Q: Which surface of holo-[acyl-carrier-protein] synthase from Actinomycetota, the enzyme that loads carrier proteins with their phosphopantetheine arm, is this nanobody meant to cover? Here are the two chains, each numbered sequentially from its first residue.
Target: MIPVAVGTDVVEVDRIRRALDRTPTLEARVFTSDEIAYCRAAREPWQRFAARWAAKEAVIKCLGGGLPGLDPHGIEVAHLADGAPTVRLSGDVRRRAEERGIERWLVSLSHERTVATATAIALAAM
Starting nanobody: QVQLQESGGGLVQAGGSLRLSCAASGRTESIVAYGWFRQAPGKEREFVAAVNFISDNLYNADSVKGRFTISRDNAKNTVSLQMNSLKPEDTAVYYCAADHNRWLNVESVDYWGQGTQVTVSS

In silico complex, binder last:
């Protein structure tokens, strides 16, 4: 397996909070029900939402960014049994990754009170 | 409740440049992304470029990467498309688009402008 793309993104937590407050339907359009449940389990969910937004952006950057039809809902941040983050792709996003020969993803998310960041690495077979 | 008005189209020779502008008016506070699409005669409307307001990420179609640059002026509530190294294949009607969703999809775009013609002569 070799890395073929890397993407990173930084998101202000307050920008995510304001966007979700201003546009009530945005939450369900961007985040899966499992992601929403995870984020809203925290007393302050905005850092978790911001980190997931950054992860979705990082994945999109790995896929060449700027192509219409890449639905962020199709990029799900999930957790492995040991608690480590991973991404699951569906729909057109999965199809795009397959077209590029991407077989595996590495993802890392981090946040503090005001900022969240994520990095995604796309891996392909030799 | 959002109106988009394009400007800056016209006739230009191959290799030349144009700058398109899109002015947004109305209830624009709920818009999270702006973009440009284009439609050549006899073809389907296709994505050109987009910008979102949350992470300020820019997106370009592969066919225009390195030649077209989208930019945004928050003070004037406008979005622009700088088109360099124009080719006859870039001839199309260019449409400004705006969306409540951050990733523009031609099937779900919330607002379209009326379009501006760009013609690139050889």
């Amino acid at each position: 397996m070799i890395p073929v793309a890397v993407g990173t993104d930084v998101v202000e937590v307050d920008r995510i909070r304001r966007a979700l407050d201003r546009t009530p339907t945005l939450e369900a359009r961007v985040f899966t029900s499992d992601e929403i449940a995870y984020c809203r389990a925290a007393r302050e969910p905005w850092q978790r939402f911001a980190a997931r937004w950054a992860a979705k952006e990082a994945v999109i950057k790995c896929l060449g960014g700027g192509l219409p039809g890449l639905d962020p809902h199709g990029i799900e941040v999930a957790h492995l049994a040991d608690g480590a983050p991973t991404v699951r792709l569906s729909g057109d996003v999965r199809r795009r990754a397959e077209e590029r020969g991407i077989e595996r993803w590495l993802v890392s998310l981090s946040h503090e009170r005001t900022v969240a960041t994520a990095t995604a690495i796309a891996l392909a077979a030799m | 409740q959002v109106q988009l008005q394009e400007s800056g189209g016209g006739l230009v020779q191959a290799g030349g440049s144009l700058r398109l502008s899109c002015a947004a008016s109305g209830r624009t506070e709920s818009i999270v992304a702006y973009g440009w699409f284009r439609q050549a005669p006899g073809k389907e409307r296709e994505f050109v470029a987009a910008v979102n307001f949350i992470s300020d990420n820019l997106y370009n179609a592969d066919s225009v990467k390195g030649r077209f640059t989208i930019s945004r002026d928050n003070a004037k509530n406008t979005v622009s498309l700088q088109m360099n190294s124009l080719k006859p294949e870039d001839t199309a009607v260019y449409y400004c688009a705006a969306d409540h969703n951050r990733w523009l999809n031609v099937e779900s775009v919330d607002y379209w402008g009326q379009g501006t013609q760009v013609t690139v002569s050889s």

A: The surface is a mixed one. Target helices supply R15, I16, A19, R22, L26, R29, V30, W53, K56, E57, I60 and K61; strands add D9, V11 and I75; and a glycine-rich loop runs from G64 to D71. Greasy patches therefore sit among many positive charges and a few negative ones. The starting nanobody has no pose the model is sure of, so its contacts can't be read. Structures and verdicts alike, whether better, worse or unchanged, are calculated here, not measured, and real binding is unknown.

Q: The starting design is the first reference. Trial 1 makes the swap F53Y in CDR2, adding a hydroxyl to an aromatic ring. What happens?

A: The swap is predicted to be tolerated, with no real change in binding, and the reference stays as it is. Neither version has a dependable pose, so there are no contacts to compare. Tyrosine keeps the aromatic ring, which may be why so little changes.

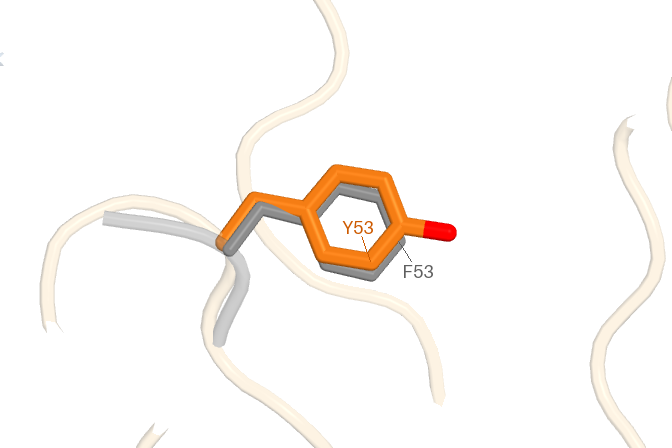
Close-up of F53Y, old side chain gray and new one orange, with no target residue close enough to be drawn. These views use one predicted model apiece and draw its polar contacts as dashes; the text follows the consensus of the predictions, so the two can differ.

Q: Trial 2 pairs S30D in CDR1 with N57L in CDR2. One swap brings in a negative charge, and the other trades a polar amide for a greasy chain. How does the pair do?

A: Predicted binding is weaker, so neither swap is kept. The contacts are unresolved before and after, and the pair alone can't show which swap is responsible. One possible factor is that leucine cannot hydrogen-bond through its side chain as asparagine can.

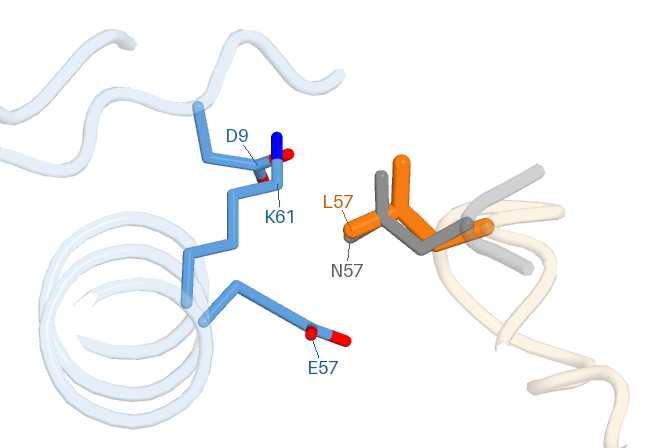
Close-up of N57L, with target residues D9, E57 and K61 drawn.

Q: Trial 3 also works on the unchanged reference. I54A trims a greasy CDR2 side chain, while H100W puts a large aromatic into CDR3. Does the exchange pay?

A: No, the pair is disfavored by the calculation, and the reference holds. With no trustworthy pose for either version, the contacts don't explain the drop. Alanine offers less greasy surface than isoleucine, which may contribute, but the tryptophan could equally be at fault.

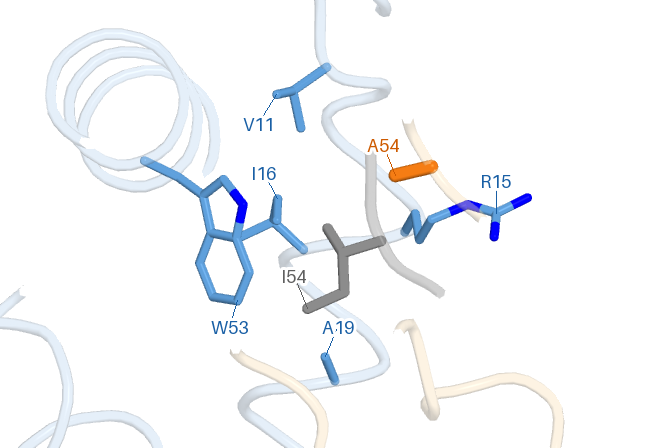
Close-up of I54A, with target residues V11, R15, I16, A19 and W53 drawn.

Q: Trial 4 combines S30Y in CDR1 with N101Q in CDR3. The first adds an aromatic ring; the second lengthens an amide side chain by one carbon. What is the verdict?

A: The two together are predicted to be neutral, so the reference is unchanged. The model can't settle how either version sits. N101Q keeps the same polar group, which fits a small effect, though two opposing effects could also cancel out.

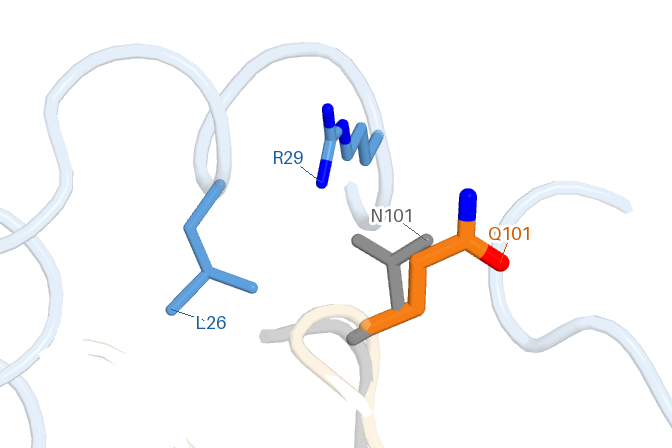
Close-up of N101Q, with target residues L26 and R29 drawn.

Q: Trial 5 changes two CDR2 residues, N52A and Y59K. An amide is lost, and an aromatic ring gives way to a positively charged chain. Is that acceptable?

A: The pair is predicted to weaken binding and is dropped. No contacts can be read on either side of the change. Lysine brings a positive charge to a surface already rich in arginine and lysine, a plausible cost, but N52A may share the blame.

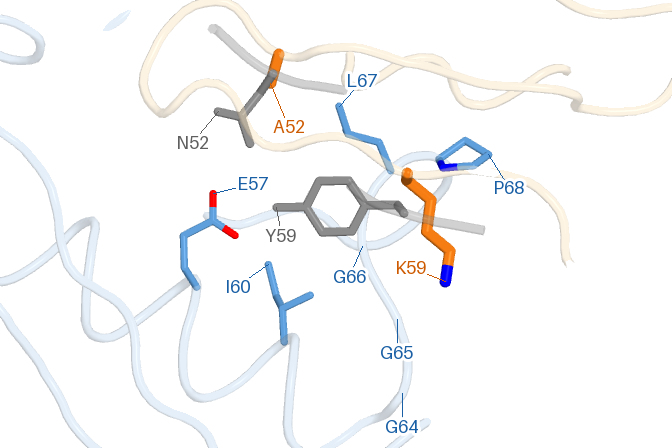
Close-up of Y59K and N52A, with target residues E57, I60, G64, G65, G66, L67 and P68 drawn.

Q: Trial 6 makes N57L by itself, again on the starting reference. Does it matter without S30D beside it?

A: It does: N57L alone is predicted to be damaging. The reference keeps N57. There is still no reliable pose, but the inference from trial 2 gains weight, since losing the polar amide is now the only change. Whether S30D also does harm remains open.

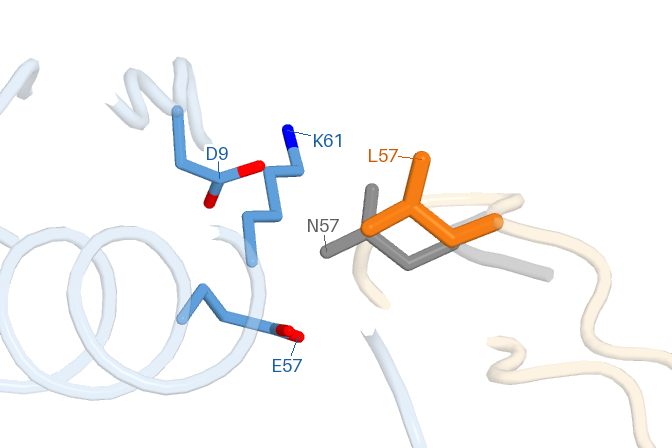
Close-up of N57L, with target residues D9, E57 and K61 drawn.

Q: Trial 7 is T28N in CDR1, one polar side chain for another. Does the calculation notice?

A: Hardly. Predicted binding stays about level, and T28 remains in the reference. The contacts are undefined in both versions; the swap keeps the position polar and uncharged, which may be why it passes quietly.

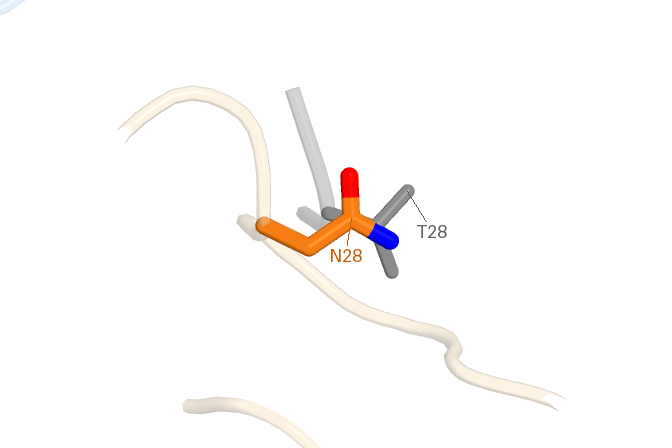
Close-up of T28N, with no target residue close enough to be drawn.

Q: Trial 8 makes S55R and D56G, neighbors in CDR2. The loop gains a positive charge and loses a negative one. How does the target take that?

A: The pair is predicted to bind more weakly and goes no further. Without a dependable pose, charge offers the simplest inference: the loop becomes more positive opposite a surface that is itself rich in positive charge. The trial can't divide the effect between the two swaps.

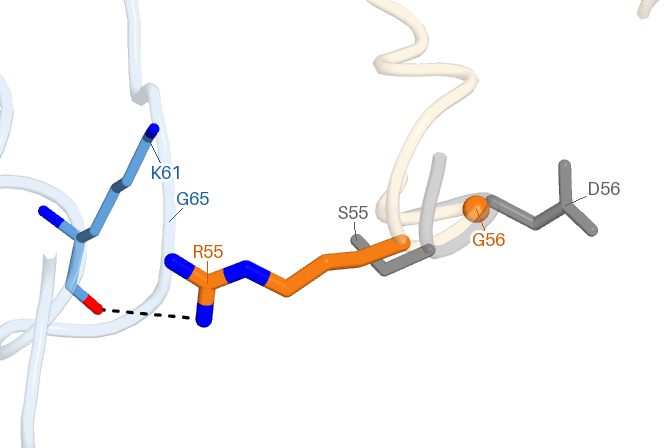
Close-up of S55R and D56G, the old binder laid onto the new pose, with target residues K61 and G65 drawn.

Q: Trial 9 keeps D56 and instead joins S55R to I54V, a slightly smaller greasy side chain. Does that change the picture?

A: Not in the end. This pair is also predicted to be damaging, and the reference stands. The poses are again too uncertain to compare. The added positive charge is a reasonable suspect, as it is common to both S55R trials, but I54V has not been tested apart from it.

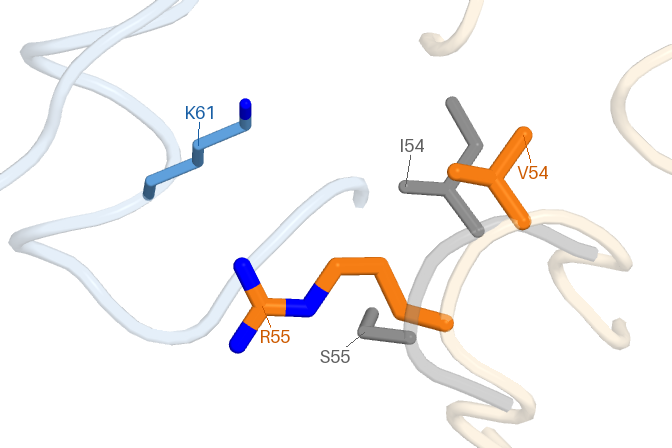
Close-up of S55R and I54V, the old binder laid onto the new pose, with target residue K61 drawn.

Q: Trial 10 tries a greasy residue at the same place, S55I, together with N105D in CDR3, which turns an amide into an acid. What comes of it?

A: Predicted binding is weaker, and both swaps are left out. No contact evidence is available. Isoleucine lacks the hydroxyl that lets serine hydrogen-bond, which may matter, but the effect of N105D can't be separated.

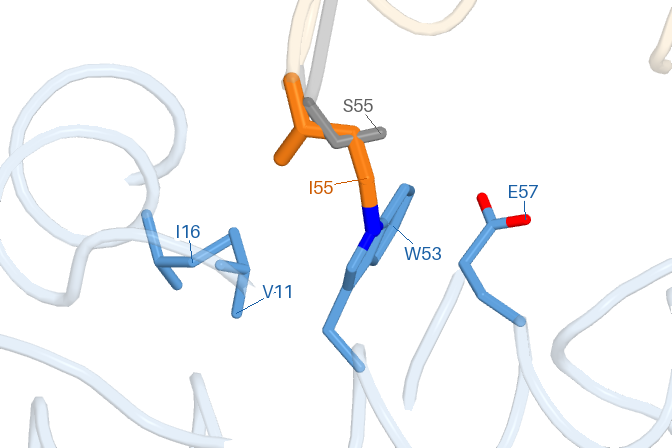
Close-up of S55I, the old binder laid onto the new pose, with target residues V11, I16, W53 and E57 drawn.

Q: Trial 11 returns to Y59K, this time without N52A. Can lysine stand in for tyrosine here?

A: The calculation disfavors it, even alone, so Y59 stays. The model still gives no firm placement. Replacing an aromatic ring with a positive charge is therefore enough to lower the prediction, whatever N52A adds in trial 5.

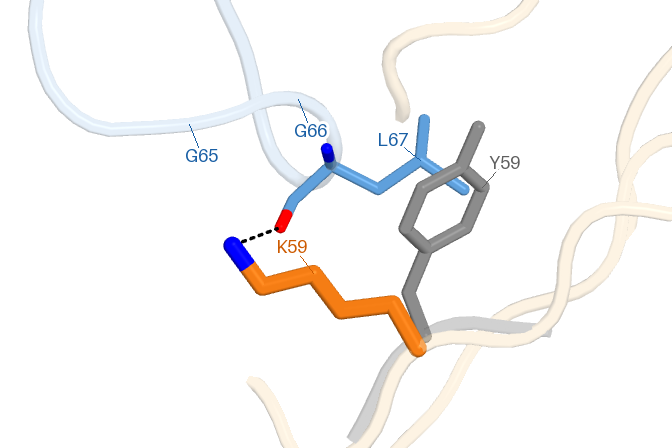
Close-up of Y59K, the old binder laid onto the new pose, with target residues G65, G66 and L67 drawn.

Q: Trial 12 pairs T28S in CDR1 with N57A in CDR2. The first is a small trim, and the second cuts the amide back to a methyl group. Is this milder than leucine at 57?

A: It still fails: the pair is predicted to weaken binding, and the reference is kept. There are no readable contacts. Like leucine, alanine removes the polar amide, so the loss fits the same inference, though T28S could play a part.

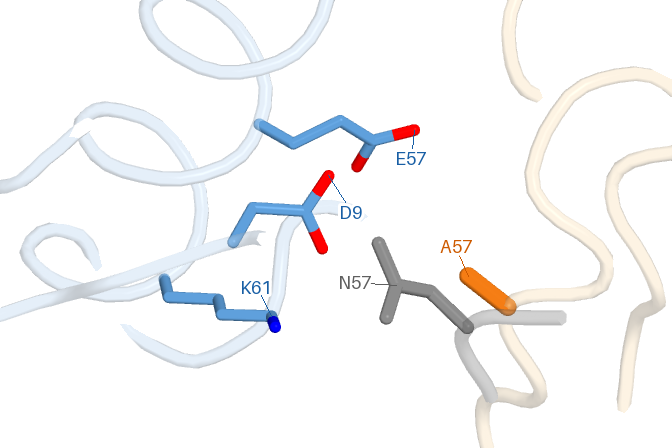
Close-up of N57A, with target residues D9, E57 and K61 drawn.

Q: Trial 13 makes S55V and Y59W, both in CDR2. Serine becomes greasy, and tyrosine becomes a larger aromatic with no hydroxyl. Does keeping a ring at 59 rescue it?

A: No, predicted binding falls and neither swap is adopted. The poses can't be trusted enough to say why. Both swaps remove a hydroxyl, a possible common cause, but their effects can't be told apart.

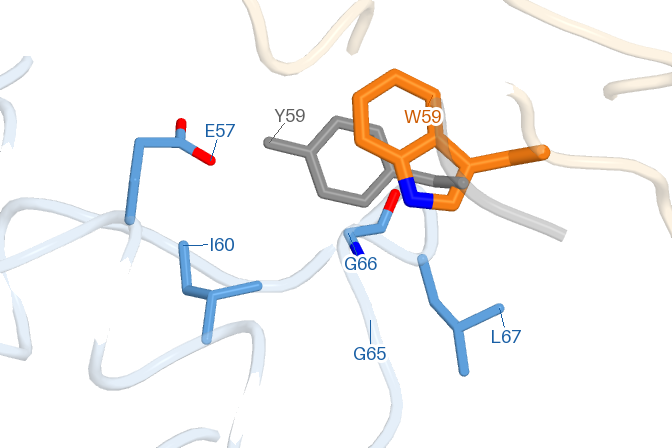
Close-up of Y59W, with target residues E57, I60, G65, G66 and L67 drawn.

Q: Trial 14 moves to CDR3 with the single swap R102G, still on the starting reference. A long, positively charged side chain is reduced to none at all. What does the model say?

A: R102G is predicted to bind far more tightly, and it becomes the new reference. The old contacts of R102 are unknown; G102 makes only slight contact with the target's W53. Since glycine gains so little itself, the benefit may come from removing a positive charge near a positively charged surface.

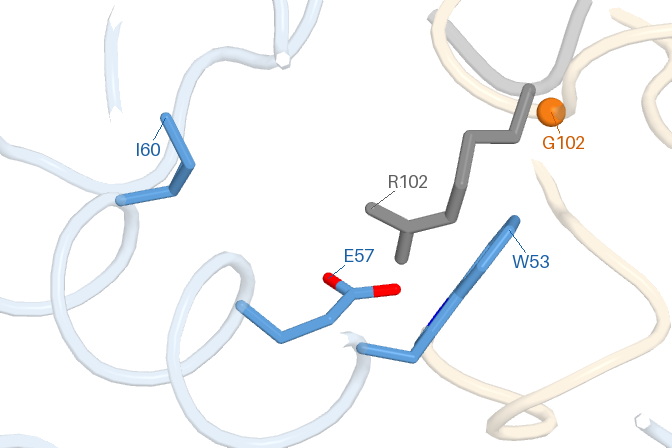
Close-up of R102G, with target residues W53, E57 and I60 drawn.

Q: Trial 15 builds on that reference, with G102 in place. It makes H100N and G102M, both in CDR3: a smaller polar residue at 100, and a long, uncharged, greasy one at 102. Does filling the space help?

A: Yes, the pair is predicted to strengthen binding, and both swaps enter the reference. H100 only grazes the target's T23, L26 and R29; N100 sits firmly against T23 and R29, hydrogen-bonds to T25 and R29, and adds a backbone hydrogen bond to R29. Where G102 has its light touch on W53, M102 lies against V30, W53, K56, E57 and P72.

Around them, S30 now meets T23, V32 meets L26, and the backbone of I54 hydrogen-bonds to R15. In exchange, N52 loses a hydrogen bond to E57, and W103 loses its contact with W53. The greasy surface of methionine probably helps, but the two swaps are not tested apart.

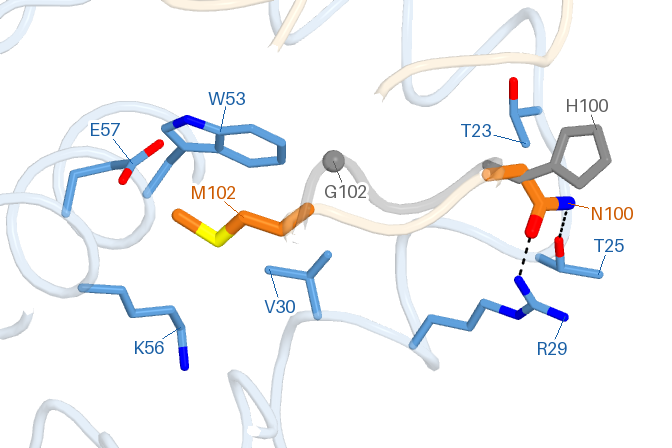
Close-up of G102M and H100N, with target residues T23, T25, R29, V30, W53, K56 and E57 drawn.

Q: Which design stands as the overall best?

A: It is the starting nanobody with H100N and R102M, the latter reached through glycine. It is predicted to bind far more tightly than the start, in a pose of moderate confidence.
Final nanobody: QVQLQESGGGLVQAGGSLRLSCAASGRTESIVAYGWFRQAPGKEREFVAAVNFISDNLYNADSVKGRFTISRDNAKNTVSLQMNSLKPEDTAVYYCAADNNMWLNVESVDYWGQGTQVTVSS

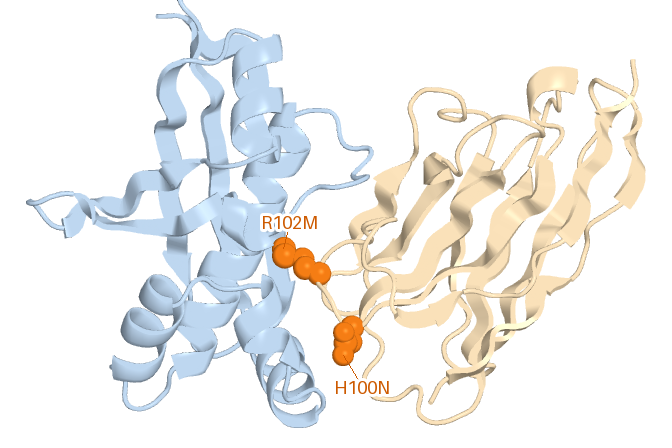
The whole final complex, target pale blue and binder pale orange, with the side chains that differ from the start as orange spheres.

Q: What, then, does this target want from a binder?

A: The predictions favor a CDR3 that is greasy in the middle and polar or acidic around it. In the final pose, the binder's W103 covers I60, L67, L70, P72 and I75, with M102 beside it. D99 and D110 form salt bridges with the target's R29, which N100 also engages. These roles for W103, D99 and D110 are read from the pose, not tested by swaps.

In CDR2, the predictions favor an amide at N57, which hydrogen-bonds to D9, E57 and K61; leucine alone is damaging there. They also favor tyrosine at Y59, which hydrogen-bonds to E57 and rests on L67. Lysine alone fails there, and tryptophan fails in a pair. S55 hydrogen-bonds to W53 and E57, and D56 pairs with R15, so a small polar residue and an acid look suitable, though those positions were only changed in pairs. I54 reaches R15, I16, A19 and W53, which suits a greasy side chain, with the same caution.

The clearest thing to avoid is a positive charge at 102, where both uncharged replacements do better. More generally, extra positive charge facing R15, R29 and their neighbors looks risky; the binder's own R72 already sits close to R15. By contrast, F53Y and T28N are tolerated, so those positions seem to leave more freedom.